A glutamine on an exposed helix lay at the centre of this site, offering hydrogen bonds amid largely hydrophobic surroundings. It belonged to an RNA polymerase protein from Bacilli, possibly a single domain, and the binder was a nanobody of 114 residues. All structures and all gains or losses in binding described here were computed, and none was checked by measurement.

Target sequence: MKIAFKELRKTPFEVKASVKNLKKTYKIQLKLANLQEMFSEDVSDKVDQEVEKTEEEQLKEEIAKNQRNITKTEKAMEGLDSVTEYVVDMLKLKESEADKLEELSQEEVMAIAQRLNMRLMGMTEAEIEETLAESDDDEGLE

Starting nanobody: QVQLVESGGGLVQAEGSLRLSCLVSGDVFGPISLGWYRQAPGKQREFVARIFAFGLTNYADSVRGRFTISKDNSKKTLYLQMGSLQPEDTAVYYCRLLTRNSYWGQGTQVTVSS

Numbering runs sequentially along each chain, without an antibody scheme. The glutamine, target Q114, hydrogen bonded to the backbone of binder A53 and F54 in CDR2. On one side, binder P31 in CDR1 lay across two target helices. On the other, target E134 formed salt bridges with binder R50 and R96 and a hydrogen bond with framework Y37. Each mutant was compared with the working design, the best sequence so far, which at first was the starting nanobody.

The first mutant combined F52R and G55A in CDR2 with R100Y in CDR3, and was predicted to bind much more weakly. F52 had rested against target Q114, M118 and L132, G55 had grazed target Q36 and Q114, and R100 had hydrogen bonded to the backbone of target G122. The mutant could not be placed reliably, so its contacts were unknown. Pressing a charged arginine against methionine and leucine was one plausible cost.

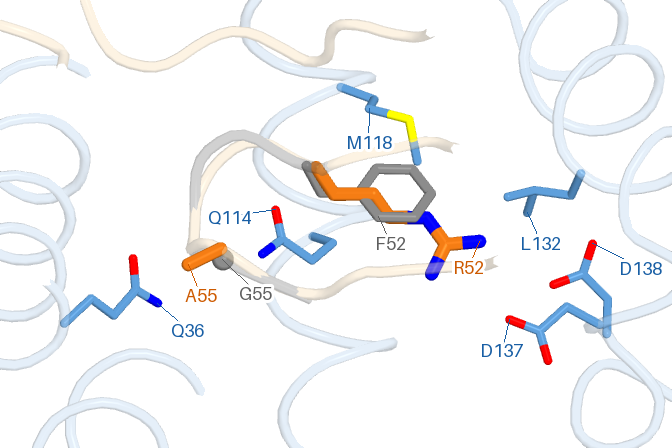
F52R and G55A near target Q36, Q114, M118 and L132, with old side chains gray, new ones orange and target residues blue. These views use one predicted model apiece and draw its polar contacts as dashes; the discussion ignores those that don't recur across predictions.

With R50N, F52I and F54I, all in CDR2, predicted affinity decreased sharply. Besides its salt bridge, R50 had hydrogen bonded to target S135 and the T131 backbone. F54 had occupied a pocket between helices, lined by target residues including I28, L32, Y86 and A113. No dependable model emerged, but asparagine lacks arginine's reach and charge, and a branched isoleucine cannot reproduce a flat ring, so several anchors may have weakened together.

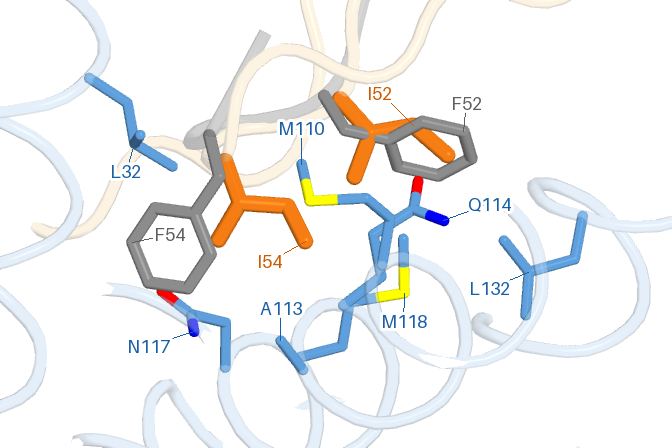
F54I and F52I among target L32, A113, Q114, M118 and L132.

I32V and S33E in CDR1, together with R100D, were expected to reduce affinity greatly. I32 and S33 had only brushed target Q29 and N117, respectively, and the new binding geometry was uncertain. Aspartate cannot donate a side-chain hydrogen bond as R100 had to target G122, and its negative charge may have been unwelcome near target E127.

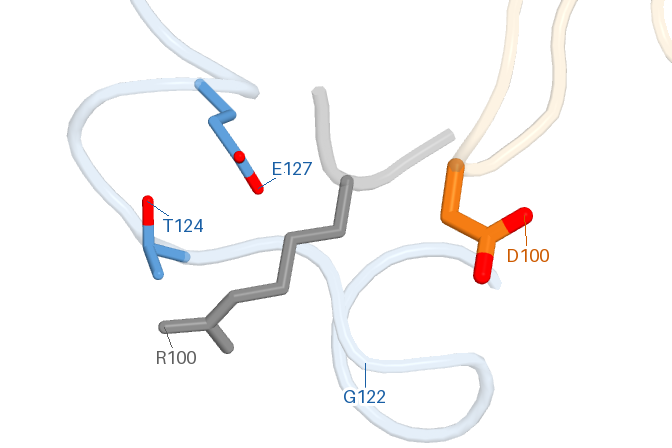
R100D beside target G122, T124 and E127.

Pairing F29W in CDR1 with F54Y made predicted binding far weaker. F29 had made only glancing contact with target Y26 and M121, whereas F54 had been closely surrounded. Tyrosine adds just a hydroxyl, but a buried hydroxyl needs both room and a hydrogen-bond partner. The pocket may have lacked these, although without a trustworthy structure the larger tryptophan remained a suspect too.

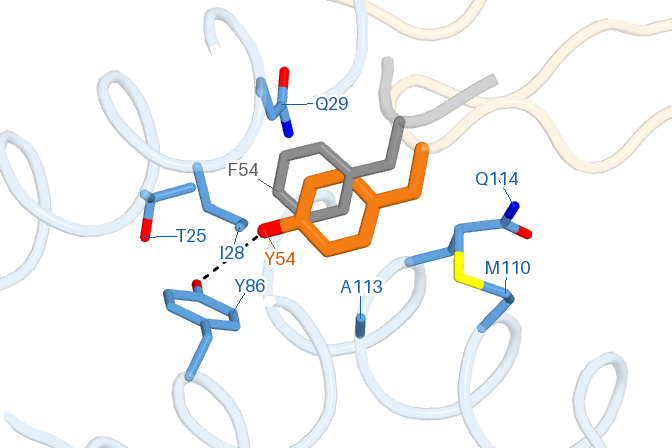
F54Y among target T25, I28, Q29, Y86 and A113.

The mutations F52Y and G55V were predicted to diminish binding. They added a polar group to the ring that faced target M118 and L132, and a branched side chain where glycine had skimmed target Q36 and Q114. Glycine permits backbone turns that valine resists, so the CDR2 tip might have been strained, but the model was too uncertain to show this.

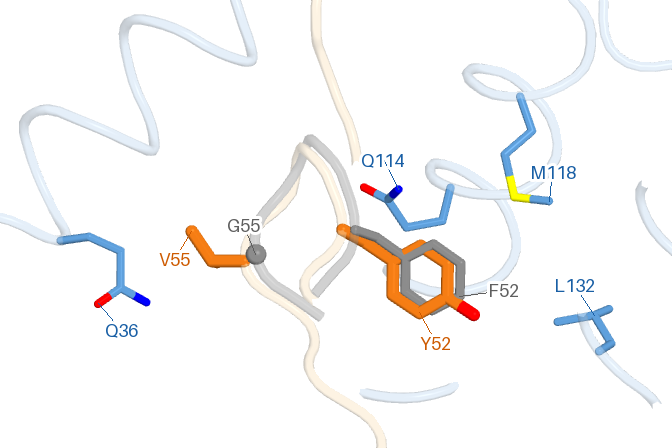
F52Y and G55V near target Q36, Q114, M118 and L132.

A mutant carrying G30L and I32P in CDR1 was predicted to bind more tightly. Both positions had previously been on the fringe of the interface. Now binder L30 lay against target Q29 and L30, while P32 met target M121 and made a backbone hydrogen bond to Q114. The nanobody also shifted, bringing F54 to target V83, framework N73 to target A33 and CDR3 residue L98 to target M123. In exchange, P31 left target Y26 and Q29, and R50 lost its bond to target S135. The added hydrophobic contact probably outweighed these losses. Both mutations entered the working design.

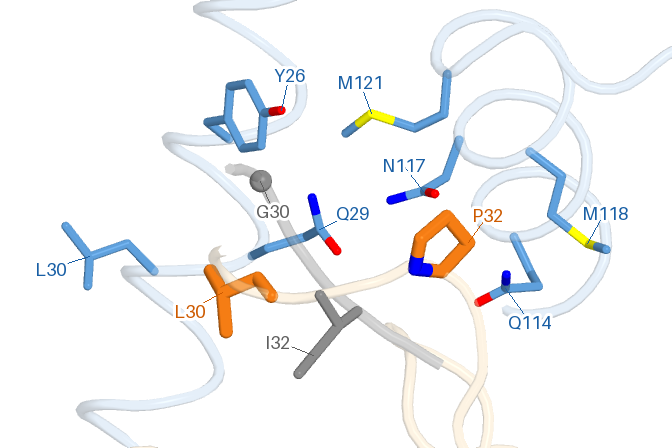
G30L and I32P with target Y26, Q29, L30, Q114 and M121.

Against this new working design, predicted affinity decreased with L56V, N58H and Y59F in CDR2. L56 had covered target M110 and A111, but in a shifted complex the shorter valine scarcely reached M110. H58 kept the contact with target S135, and F59 remained as marginal as the tyrosine had been. Lost packing at position 56 was therefore the most visible explanation.

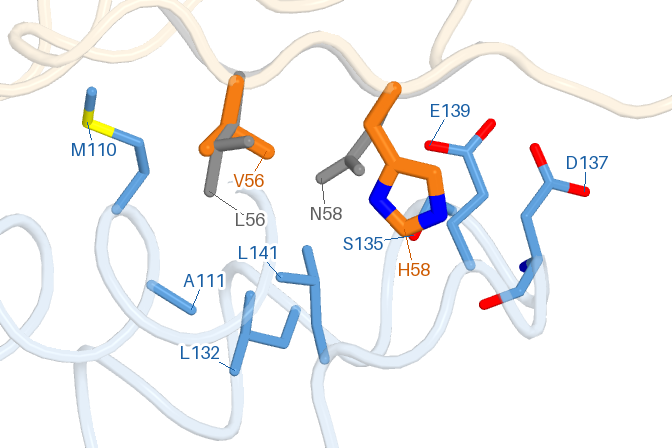
L56V and N58H near target M110, A111 and S135.

P32Y, R50N and F52M together were predicted to diminish binding severely. The mutant, which found no convincing placement, had put a bulky ring where proline met target M121, removed a charge that paired with target E134, and exchanged the ring against target M118 and L132 for a flexible chain. Any of the three could have been responsible.

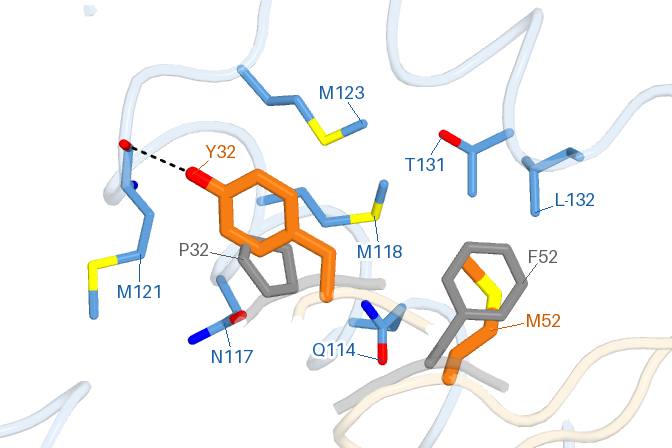
P32Y and F52M beside target Q114, M118, M121 and L132.

Predicted binding was much weaker with A53G and F54Y. Both original residues had held target Q114 through their backbones, and A53 had also touched target Q29. The new contacts could not be established. Glycine removes a methyl group and frees the backbone, which may have loosened this arrangement, while tyrosine again brought a hydroxyl to a mostly nonpolar pocket.

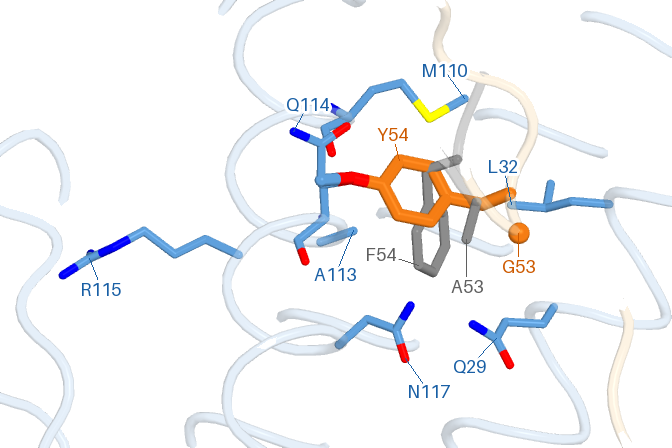
F54Y and A53G among target Q29, L32, A113, Q114 and N117.

The combination of F29I, R50S and L56I was expected to reduce affinity by a wide margin. In the working design, F29 leaned on target L30 and L56 on target M110 and A111. Isoleucine kept both positions hydrophobic but altered their shapes, whereas a short, neutral serine could not replace the R50 salt bridge to target E134. That seemed the greater chemical loss, though no reliable complex was available to support the idea.

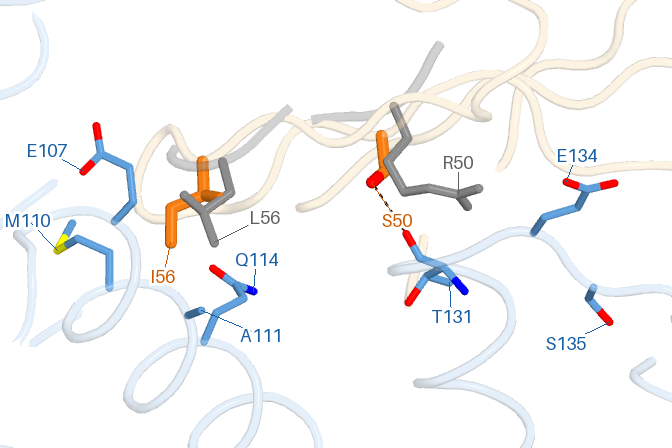
L56I and R50S with target M110, A111, T131 and E134.

When R50G, F54W and L56F were introduced, predicted affinity decreased steeply. Glycine deleted the side chain that had reached target T131 and E134, and the other mutations enlarged residues already fitted against the target helix bearing M110, A111 and A113. The binding geometry was unresolved, but crowding may have compounded the missing salt bridge.

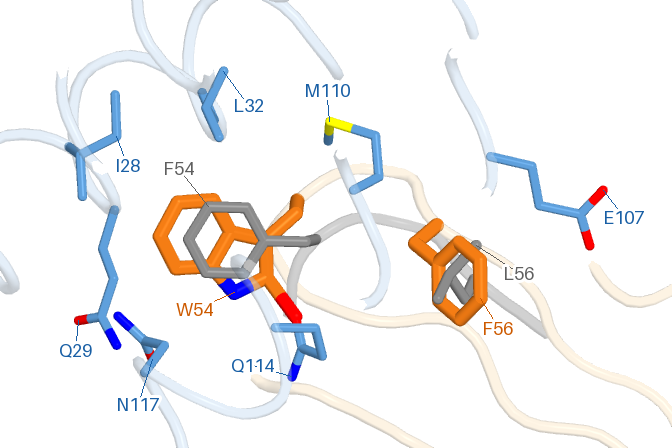
F54W and L56F near target I28, L32, E107, M110 and Q114.

The F29Y and F52L mutant was predicted to bind far more weakly. Y29 gave up the contact with target L30 and only grazed Y26. L52 still met target Q114 but no longer reached M118 or L132. This suggested that hydrophobic character alone was insufficient at position 52, and that the breadth of the phenyl ring mattered, although the loss at position 29 may have contributed.

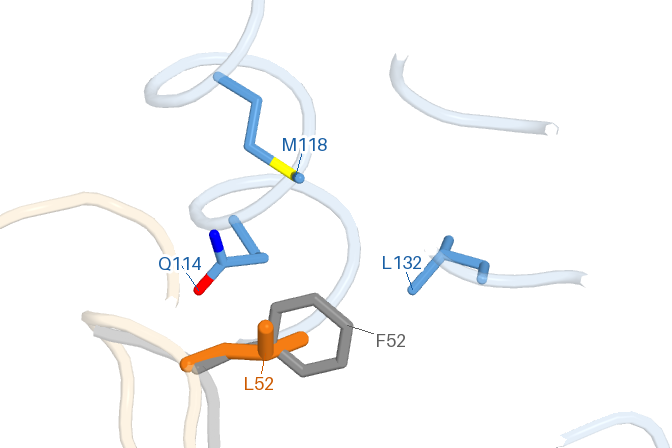
F52L beside target Q114, M118 and L132.

With P31I and A53S, predicted binding was weaker. P31 had no stable partner in the working design, whereas I31 gained packing and a backbone hydrogen bond with target Q29. S53 kept the backbone bond to target Q114 and traded alanine's contact with Q29 for a hydrogen bond to N117. Elsewhere, however, P32 lost its hold on target Q114 and M121, and F54 lost target V83. The new contacts apparently did not repay the disturbance to their neighbours.

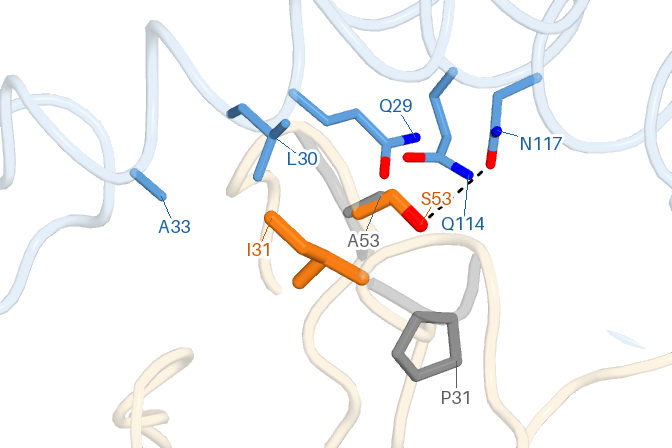
A53S and P31I near target Q29, Q114 and N117.

R50P combined with A53S was predicted to diminish binding greatly. Proline could supply neither arginine's salt bridge to target E134 nor its hydrogen bond to T131, and it may have distorted the strand leading into the CDR2 tip. Because the complex could not be modelled with confidence, what serine did near target Q114 remained unknown.

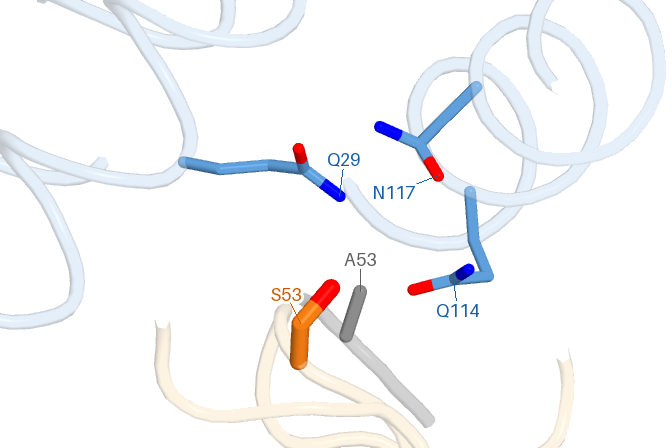
A53S with target Q29, Q114 and N117.

F52S, F54H and L56T were expected to reduce affinity drastically. These mutations made three hydrophobic CDR2 side chains smaller and more polar, where they had covered target residues such as L32, M110, M118 and L132. No credible binding arrangement resulted. Polar groups pay to shed water and recover little against such a surface, which probably explained the decline.

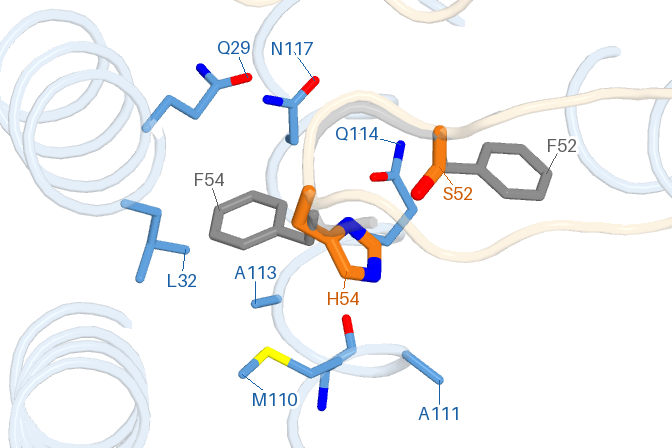
F54H and F52S among target Q29, L32, M110, A113 and Q114.

Y59H and R100K left predicted affinity essentially unchanged. H59 lost a faint contact with target S135. R100 had been resting on target M121, and lysine instead touched G122, hydrogen bonded to its backbone and formed a salt bridge with target E127. Exposed polar interactions compete with water, which may be why they brought no net gain. Neither mutation was kept.

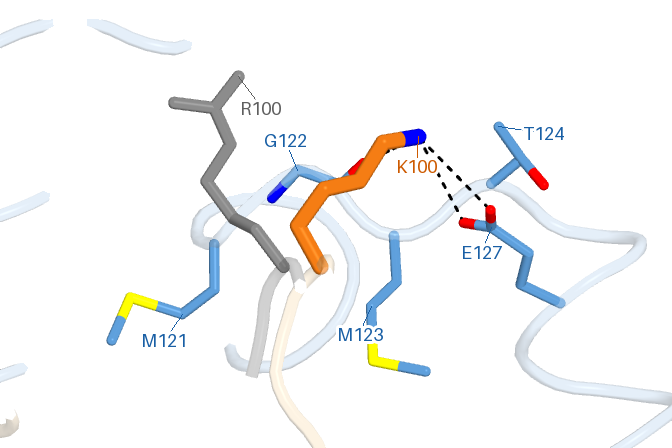
R100K beside target M121, G122 and E127.

The mutant with P32I, A53S and, in CDR3, N101G was predicted to bind much more tightly. The nanobody shifted again, and I32 gave up proline's backbone bond to target Q114 while nestling against M118, M121 and M123, flexible methionines well suited to an aliphatic side chain. Binder L30 moved off target Q29 and gained L22, T25 and M121. S53 retained the backbone bond to target Q114, and position 101 had no lasting contact before or after. R96 lost its salt bridge to target E134, and L98 left target M123.

Better burial of CDR1 was a plausible source of the gain, but no single mutation could be credited. Isoleucine had occupied position 32 at the start with hardly any contact, and A53S had appeared in two mutants with weaker predicted binding, so context seemed to matter. All three mutations were carried forward.

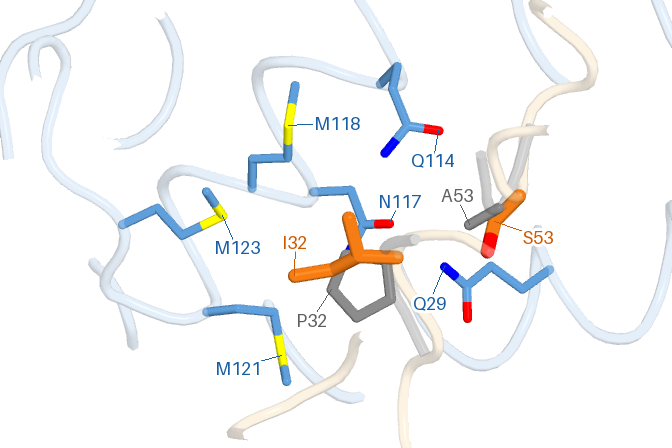
P32I and A53S with target Q114, N117, M118, M121 and M123.

This working design was the best overall, with a confidently modelled interface and far stronger predicted binding than the starting nanobody. Because position 32 had returned to isoleucine, it differed from the start only by G30L, A53S and N101G.

Final nanobody: QVQLVESGGGLVQAEGSLRLSCLVSGDVFLPISLGWYRQAPGKQREFVARIFSFGLTNYADSVRGRFTISKDNSKKTLYLQMGSLQPEDTAVYYCRLLTRGSYWGQGTQVTVSS

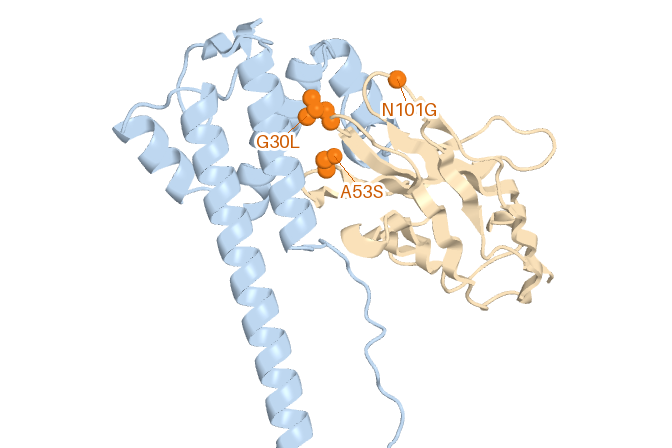
The whole final complex, with the target pale blue, the binder pale orange and the side chains that differ from the start as orange spheres.

For this target, the predictions favored a CDR2 that presented the backbone of positions 53 and 54 to target Q114, with hydrophobic side chains around it: phenylalanine at 54 in the pocket between helices, phenylalanine at 52 reaching target L132, and leucine at 56 over target M110 and A111. They also favored a long, positive arginine at 50 for target E134, supported by framework Y37 and F47. In CDR1, they favored aliphatic side chains, with leucine at 30 against target L22, T25 and Y26 and isoleucine at 32 against the target's methionine cluster. Binder position 100 appeared to accept either arginine or lysine.

The changes to avoid, by the same predictions, were removing binder R50, resizing or adding polarity to F52 and F54, shortening L56, and possibly placing an acid near target E127. Since every mutant carried several mutations, these preferences were inferences from combinations. Together they favored keeping the CDR2 anchors intact while extending hydrophobic contact through CDR1.